Student: The target is a nuclear transport factor 2 family protein from a Chloroflexota bacterium.

Target sequence: MPLTVADRLEILELLGRYAHAIDSGDGEAYADCFTDDGVIELRRAGLHVQGREALIEFARGDHARSGAARHMTNSPIIEGDGDEATMRVYLLRLYQDRSRDGERGIGPVGLYHDTLRRVGGRWRFAYREVFVDPQR

Starting binder: FRIEFSGYESFDHFLDVSAERFGEAIAAADEEERRELEAGMEEFIRFFGLSDAEAEAFREIARRAQ

Computed backbone of the complex, before any changes:
């Protein structure tokens, strides 16, 4: 079954819920964006975060260290069938407080490659791979 | 090479352990693997948005672990 318009809108909303959760350090809301065994991974750097407890700790720790930031995502390409989907989407992270050397800036810049599943009537990330663009 | 994010006392402790893990892996690697690990370490630093001072501290820990 092709993805419906409702499916596509829900996946777009999921991007928003993810960003608000990580940017506020809401670890439970962040983990809710993922399946129970969901993964975020930065493969070239070897970073792997899997499962609800780890995802909660990751979001809380990231926020506690970074202060307020904004994960801005855009330009999604969504493909899927039935209860499974993939997405590619751009990421731009902005700093919004002075805890980062007293300057506002950009970083990381990159993209996500996602695998999503609809579980219990809701779309969630099963796997999110992060690609960080190199700096000059 | 893989760093599991789980059960650290603090995010700073996680970063220190990660730097040590990179250093140890680099020390054990051949030339080709070393280049990949060093690139991965720089990507790790960028991903977490470390300041210049934090990044240099991270690299120093990794160098000492080699």
């Amino acid at each position: 079954m092709p993805l419906t318009v409702a499916d596509r809108l829900e996946i777009l909303e999921l991007l928003g819920r993810y960003a608000h959760a990580i940017d506020s350090g809401d670890g439970e809301a962040y983990a809710d964006c993922f399946t129970d065994d969901g993964v975020i991974e930065l493969r070239r750097a070897g970073l792997h975060v899997q499962g609800r407890e780890a995802l909660i700790e990751f979001a809380r720790g990231d926020h506690a260290r970074s202060g307020a930031a904004r994960h801005m995502t855009n330009s999604p390409i969504i493909e899927g069938d039935g209860d499974e989907a993939t997405m590619r989407v751009y990421l731009l992270r902005l700093y919004q407080d002075r805890s980062r050397d007293g300057e506002r800036g950009i970083g990381p810049v990159g993209l996500y490659h996602d695998t999503l599943r609809r579980v219990g009537g809701r779309w969630r990330f099963a796997y999110r791979e992060v690609f960080v663009d190199p700096q000059r | 090479f893989r760093i599991e994010f789980s059960g650290y006392e603090s995010f700073d402790h996680f970063l220190d352990v990660s730097a040590e893990r990179f250093g140890e892996a680099i020390a054990a690697a051949d030339e080709e693997e070393r280049r990949e690990l060093e690139a991965g370490m720089e990507e790790f630093i960028r991903f977490f948005g470390l300041s210049d001072a934090e990044a240099e501290a991270f690299r120093e820990i990794a160098r000492r672990a080699q």

Tutor: All structures and outcomes here are computed, not measured.

Student: What do Arg2Lys, Glu4Arg and Phe11Asn do to the binder? Its Arg2 and Glu4 touch target His48, and its Phe11 lies against target Gly61, Asp62 and Arg65.

Tutor: Predicted affinity falls, so the starting binder remains the working design. The hydrogen bond to target His48 passes from binder position 2 to 4. Asn11 keeps only target Gly61, hydrogen bonding to its backbone, which may not repay the lost aromatic packing.

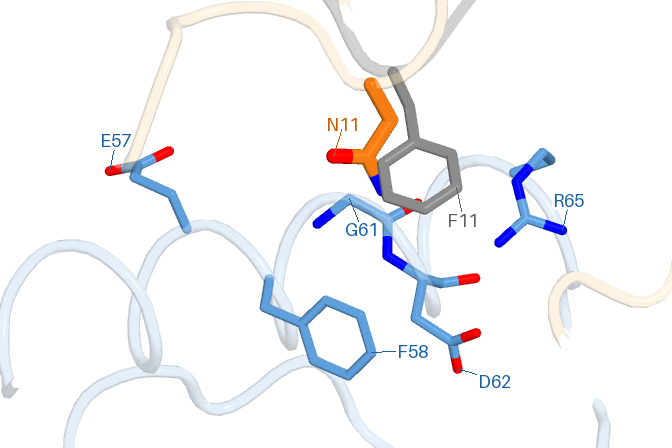
Phe11Asn near target Gly61, Asp62 and Arg65, with the old side chain gray, the new one orange and target residues blue. The close-ups each come from a single predicted structure, whose polar contacts are dashed; some don't hold up in repeat predictions, and the text doesn't count them.

Student: What about Tyr8Pro, Glu43Leu and Arg46Ala? Tyr8 has no steady contact, Glu43 meets target Leu42, Arg44 and Val132, and Arg46 runs along target Val132 to Gln135.

Tutor: The modelled interaction gets stronger, and this mutant becomes the working design. Leu43 rests on target Arg44, Val132 and Pro134, while Pro8 and Ala46 only graze the target. Leucine may suit this partly nonpolar patch better than glutamate, though no change is isolated.

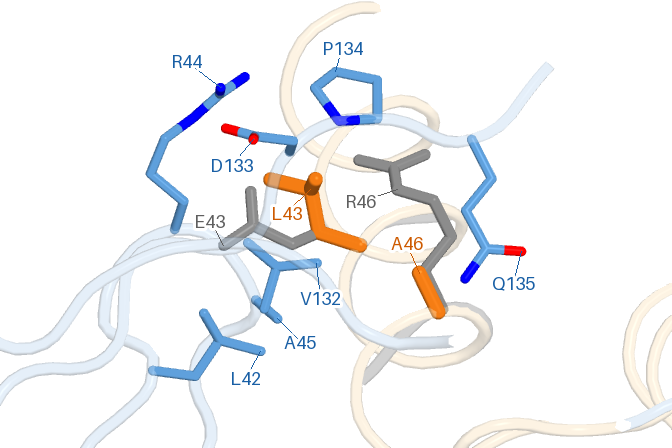
Glu43Leu and Arg46Ala near target Arg44, Val132 and Pro134.

Student: And Phe14Met with Phe44Lys? Both phenylalanines touch target Leu47, and Phe44 also meets target Ala45.

Tutor: They are predicted to destabilize the complex greatly, and no reliable binding arrangement emerges. Placing a charge against nonpolar residues is a plausible cause.

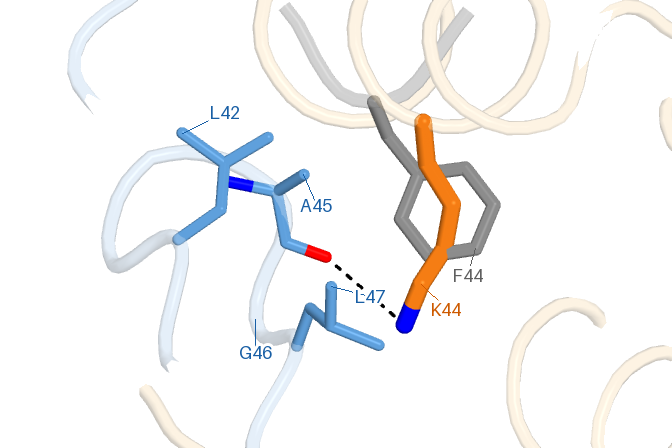
Phe44Lys beside target Ala45 and Leu47.

Student: How do Phe14Leu, Phe47Leu and Asp52Leu fare? Phe14 touches target Leu47, Asp52 has no steady partner, and Phe47 sits among target Leu42, Leu47, Phe58, Val130 and Val132.

Tutor: Predicted affinity falls sharply, and the binder's placement is uncertain. The smaller leucines may leave this hydrophobic surface poorly filled.

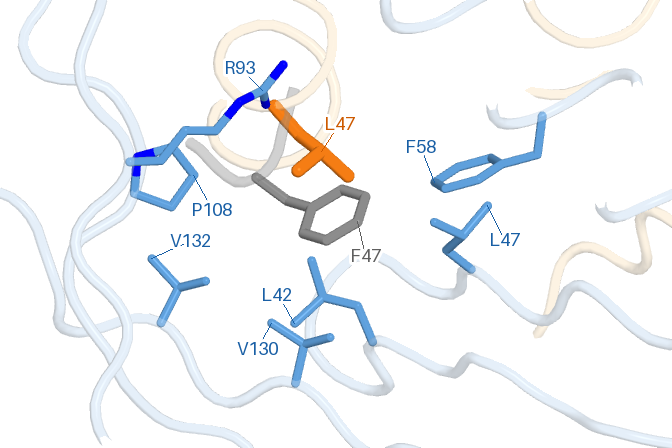
Phe47Leu among target Leu42, Leu47, Phe58, Val130 and Val132.

Student: What follows from Ile3Tyr, Gly40Tyr and Ala46Val? Ile3 pairs its backbone with target Gly46 and His48. Gly40 grazes target Arg44 and Ala45, and Ala46 skims target Pro108, Val132 and Gln135.

Tutor: The modelled interaction gets much weaker. Tyr3 keeps the pairing, Val46 meets target Pro108, and Tyr40 reaches target Arg44, Val132 and Arg136. However, binder Phe44 and Phe47 both lose target Leu47, so the added bulk may displace their helix.

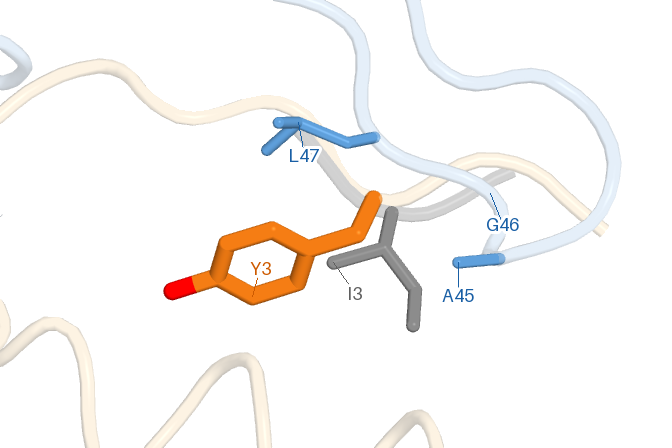
Ile3Tyr beside target Ala45, Gly46 and Leu47.

Student: Consider Phe1Pro, Ala46Lys and Glu54Asp. Phe1 brushes target Ala45 and Gly46, Ala46 lies near target Val132, and Glu54 forms a salt bridge with target Arg65.

Tutor: This mutant is predicted to be strongly deleterious. Without a dependable model of its complex, contacts cannot tell us why.

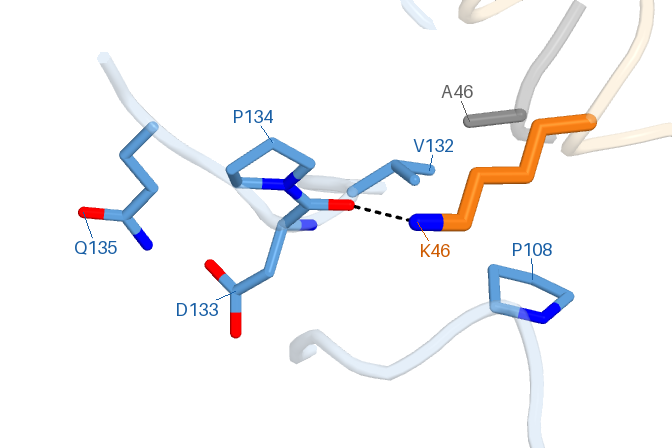
Ala46Lys near target Pro108, Val132 and Gln135.

Student: What about Phe5Ile and Phe11Tyr? Phe5 pairs its backbone with target His48 and touches target Val49, Glu57 and Phe58. Phe11 covers target Phe58, Gly61, Asp62 and Arg65.

Tutor: Predicted affinity falls steeply. Ile5 still finds nonpolar partners, but binder positions 3 and 5 lose their backbone bonds to target His48, and Tyr11 loses target Phe58. An aromatic ring at position 5 may help hold the paired strands together.

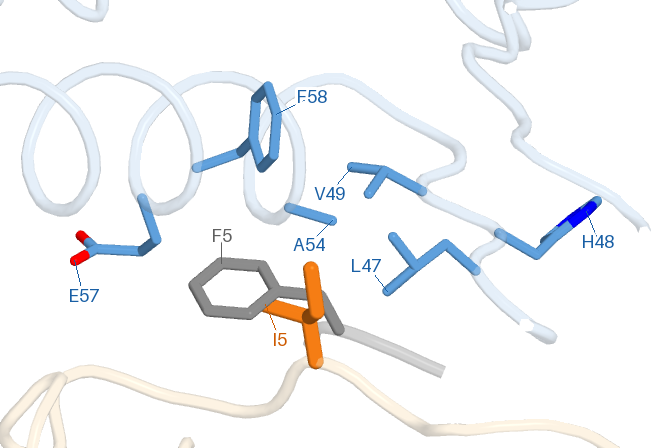
Phe5Ile beside target His48, Val49 and Phe58.

Student: And Leu43Tyr with Phe47Leu? Leu43 touches target Arg44, Val132 and Pro134, next to the hydrophobic patch that binder Phe47 fills.

Tutor: The pair is predicted to destabilize the complex severely. Tyr43 trades target Pro134 for Ala45, and the binder's new Leu47 retains only target Leu42. Leucine seems too small to span the patch.

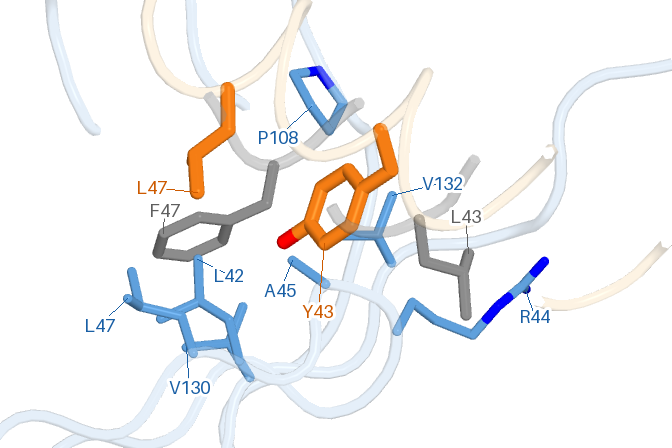
Leu43Tyr and Phe47Leu near target Leu42, Arg44 and Val132.

Student: How about Arg2Ser and Gly49Asp? Arg2 hydrogen bonds to target His48, and Gly49 lightly touches target Arg65 and Tyr95.

Tutor: The modelled interaction weakens. Asp49 settles against target Tyr95 and Pro108, while Ser2 loses the hydrogen bond. That loss could contribute, as could replacing a flexible loop glycine.

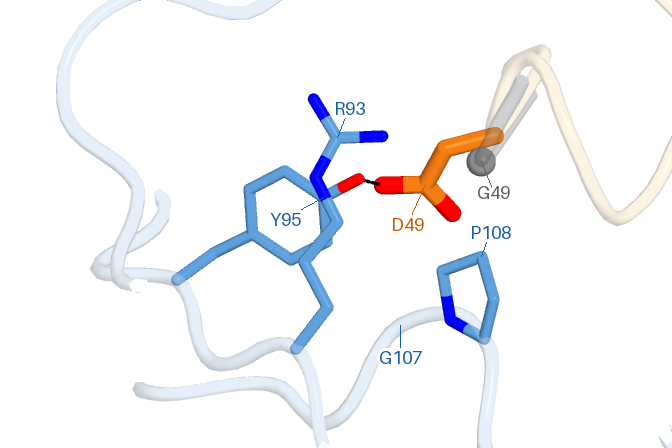
Gly49Asp near target Tyr95 and Pro108.

Student: What do Leu50Met and Glu54Ala do? Leu50 grazes target Arg65, the salt bridge partner of binder Glu54.

Tutor: They are predicted to be about neutral and are not kept. Neither new residue holds a steady target contact, which suggests the salt bridge is dispensable. Such bridges often add little when water competes for the charges.

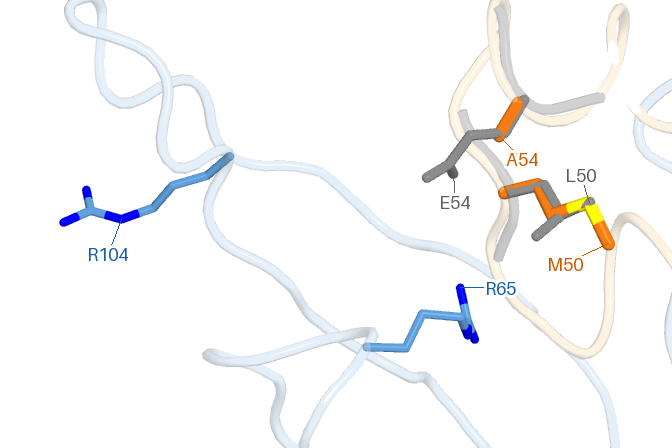
Glu54Ala and Leu50Met with target Arg65 and Arg104.

Student: And Glu4Arg with Ser51Gly? Glu4 leans on target His48, while Ser51 has no regular partner.

Tutor: Predicted affinity falls. Arg4 gains a hydrogen bond to target His48 as binder Arg2 loses its own, so the arginines may compete. Binder Phe44 also loses target Leu47.

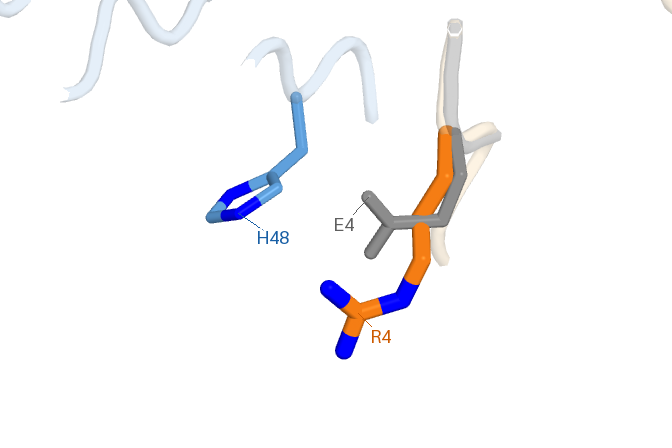
Glu4Arg beside target His48.

Student: What happens with Phe44Asn and Asp52Asn? Phe44 covers target Ala45 and Leu47, and Asp52 makes no lasting contact.

Tutor: The modelled interaction becomes far weaker. Asn44 hydrogen bonds to the backbone of target Ala45, and Asn52 to target Asp101. Yet Asn44 misses target Leu47, and binder Phe47 loses target Val132. The polar bonds apparently cannot replace that hydrophobic packing.

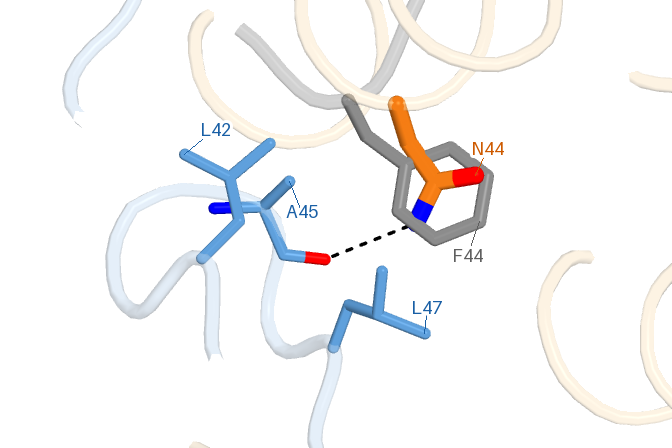
Phe44Asn near target Leu42, Ala45 and Leu47.

Student: Take Phe1Tyr and Phe11Trp. Phe1 skims target Ala45 and Gly46, and Phe11 lies along the target helix between Phe58 and Arg65.

Tutor: They are predicted to be highly deleterious. Trp11 keeps the same partners and Tyr1 still brushes target Gly46, so the contacts do not explain the result.

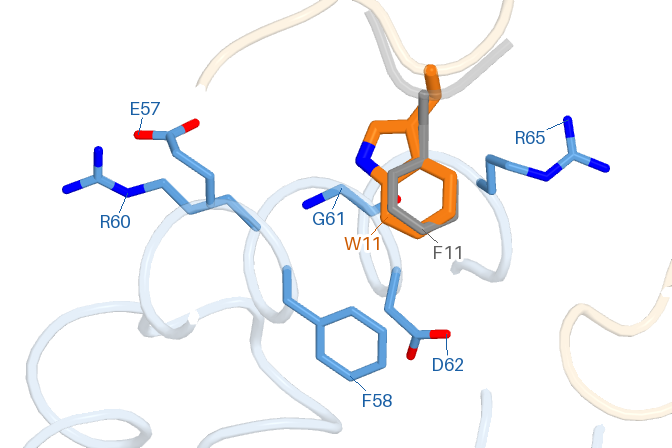
Phe11Trp against target Phe58, Gly61, Asp62 and Arg65.

Student: What about Gly40Gln and Ser51Lys? Gly40 just reaches target Arg44 and Ala45, and Ser51 has no steady contact.

Tutor: There is a large fall in predicted affinity, although Gln40 touches both target residues more fully and Lys51 reaches target Tyr95. Binder position 40 may have little room for a side chain.

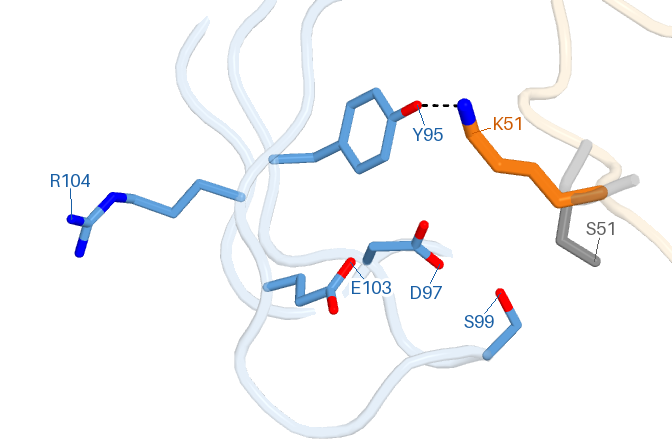
Ser51Lys near target Tyr95, Asp97 and Glu103.

Student: And Gly40Phe with Leu50Asp? Gly40 is close to target Arg44 and Ala45, and Leu50 to target Arg65.

Tutor: This mutant is predicted to destabilize the complex greatly. Phe40 rests on target Arg44 and Ala45, while Asp50 forms a salt bridge with target Arg65 and touches target Ser66 and Tyr95. Crowding at position 40, or losing a nonpolar residue at 50, may outweigh those gains.

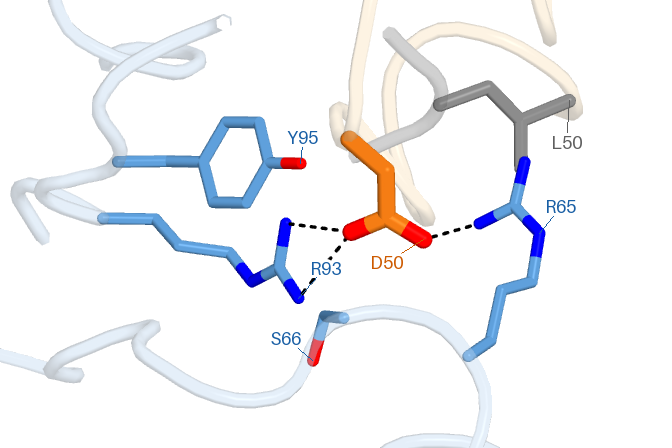
Leu50Asp near target Arg65, Ser66 and Tyr95, with the old binder overlaid on the new pose.

Student: How do Phe5Trp and Glu54Met fare? Phe5 meets target His48, Val49, Glu57 and Phe58, and Glu54 pairs with target Arg65.

Tutor: Predicted affinity is about unchanged, and the working design stays. Trp5 keeps those partners, adding target Ala54 and a backbone bond to target Gln50, while Met54 loses the salt bridge. Position 5 seems to accept a larger ring, though opposing effects could cancel.

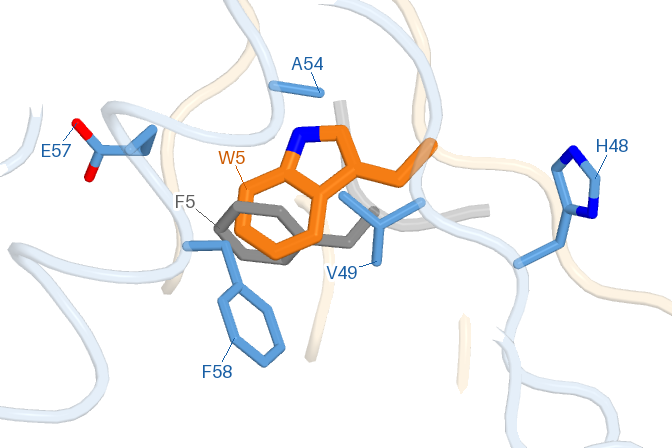
Phe5Trp beside target Val49, Ala54, Glu57 and Phe58.

Student: What about Phe48Asn and Leu50Phe? Phe48 sits on target Leu47 and Phe58, and Leu50 brushes target Arg65.

Tutor: The modelled interaction gets much weaker. Both new residues contact target Arg65, Asn48 through its backbone, but position 48 loses its hydrophobic partners. Binder Phe5 and Phe11 also lose some packing, so Phe48 may support the surrounding aromatic cluster.

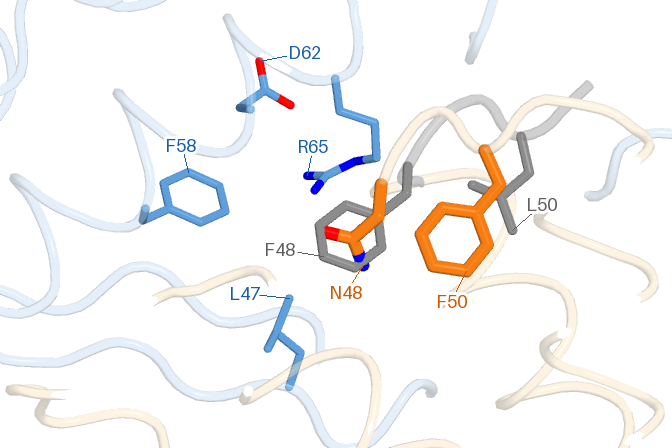
Phe48Asn and Leu50Phe near target Leu47, Phe58 and Arg65.

Student: Consider Gly40Pro, Leu43Phe and Gly49Met. Gly40 grazes target Arg44 and Ala45, Leu43 contacts target Arg44, Val132 and Pro134, and Gly49 skims target Arg65 and Tyr95.

Tutor: Together they are predicted to be severely deleterious, with no trustworthy bound structure. Proline lacks a backbone amide hydrogen and may disrupt the binder's second helix, though the other changes could also matter.

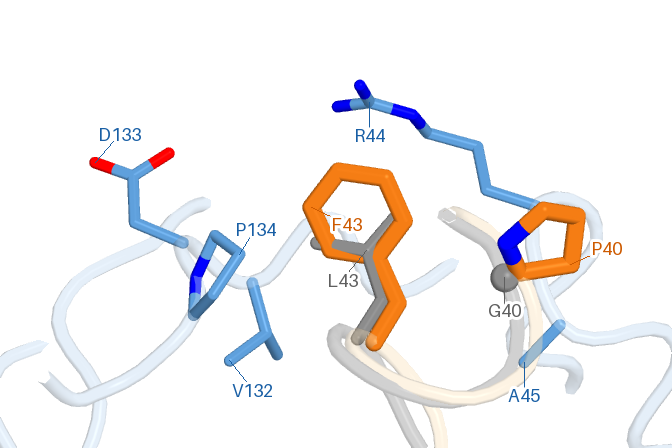
Leu43Phe and Gly40Pro near target Arg44, Ala45 and Val132.

Student: And Leu50Met with Ala53Lys? Leu50 lightly touches target Arg65, and Ala53 has no steady partner.

Tutor: Predicted affinity rises, and this becomes the working design. Met50 still only grazes target Arg65 and Lys53 makes no steady contact, so their own contacts do not explain the gain. Leu50Met also appears in the neutral mutant with Glu54Ala, but neither mutant isolates it.

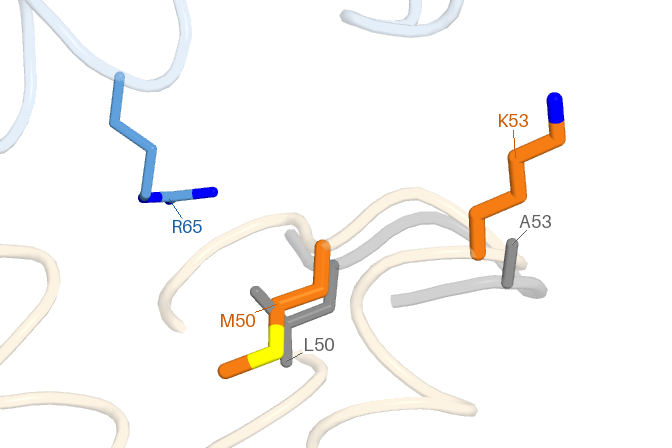
Leu50Met and Ala53Lys near target Arg65.

Student: Which design is best overall?

Tutor: This one, carrying Tyr8Pro, Glu43Leu, Arg46Ala, Leu50Met and Ala53Lys. Its interface is confidently modelled, and its predicted binding is far stronger than the starting binder's.

Final sequence: FRIEFSGPESFDHFLDVSAERFGEAIAAADEEERRELEAGMELFIAFFGMSDKEAEAFREIARRAQ

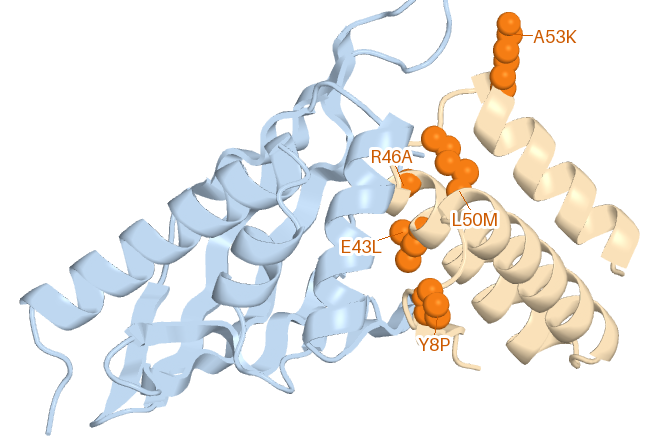
The whole final complex, with the target pale blue, the binder pale orange and side chains that differ from the start as orange spheres.

Student: So what does this target want from a binder?

Tutor: The predictions favor an aromatic cluster over target Leu47 and Phe58, built from binder Phe11, Phe14, Phe44, Phe47 and Phe48. They also favor a short binder strand whose positions 3 and 5 pair with the backbone of target His48, with phenylalanine or tryptophan at 5 and Arg2 alongside. Near target Val132, the preferred binder combination is leucine at 43 and alanine at 46, with glycine kept at 40. Pro8, Met50 and Lys53 accompany the gains without a clear interface role.

Because the changes come in groups, these preferences are inferences. The predictions argue against replacing the cluster's phenylalanines, adding bulk at position 40, or giving up hydrophobic packing for a new hydrogen bond or salt bridge.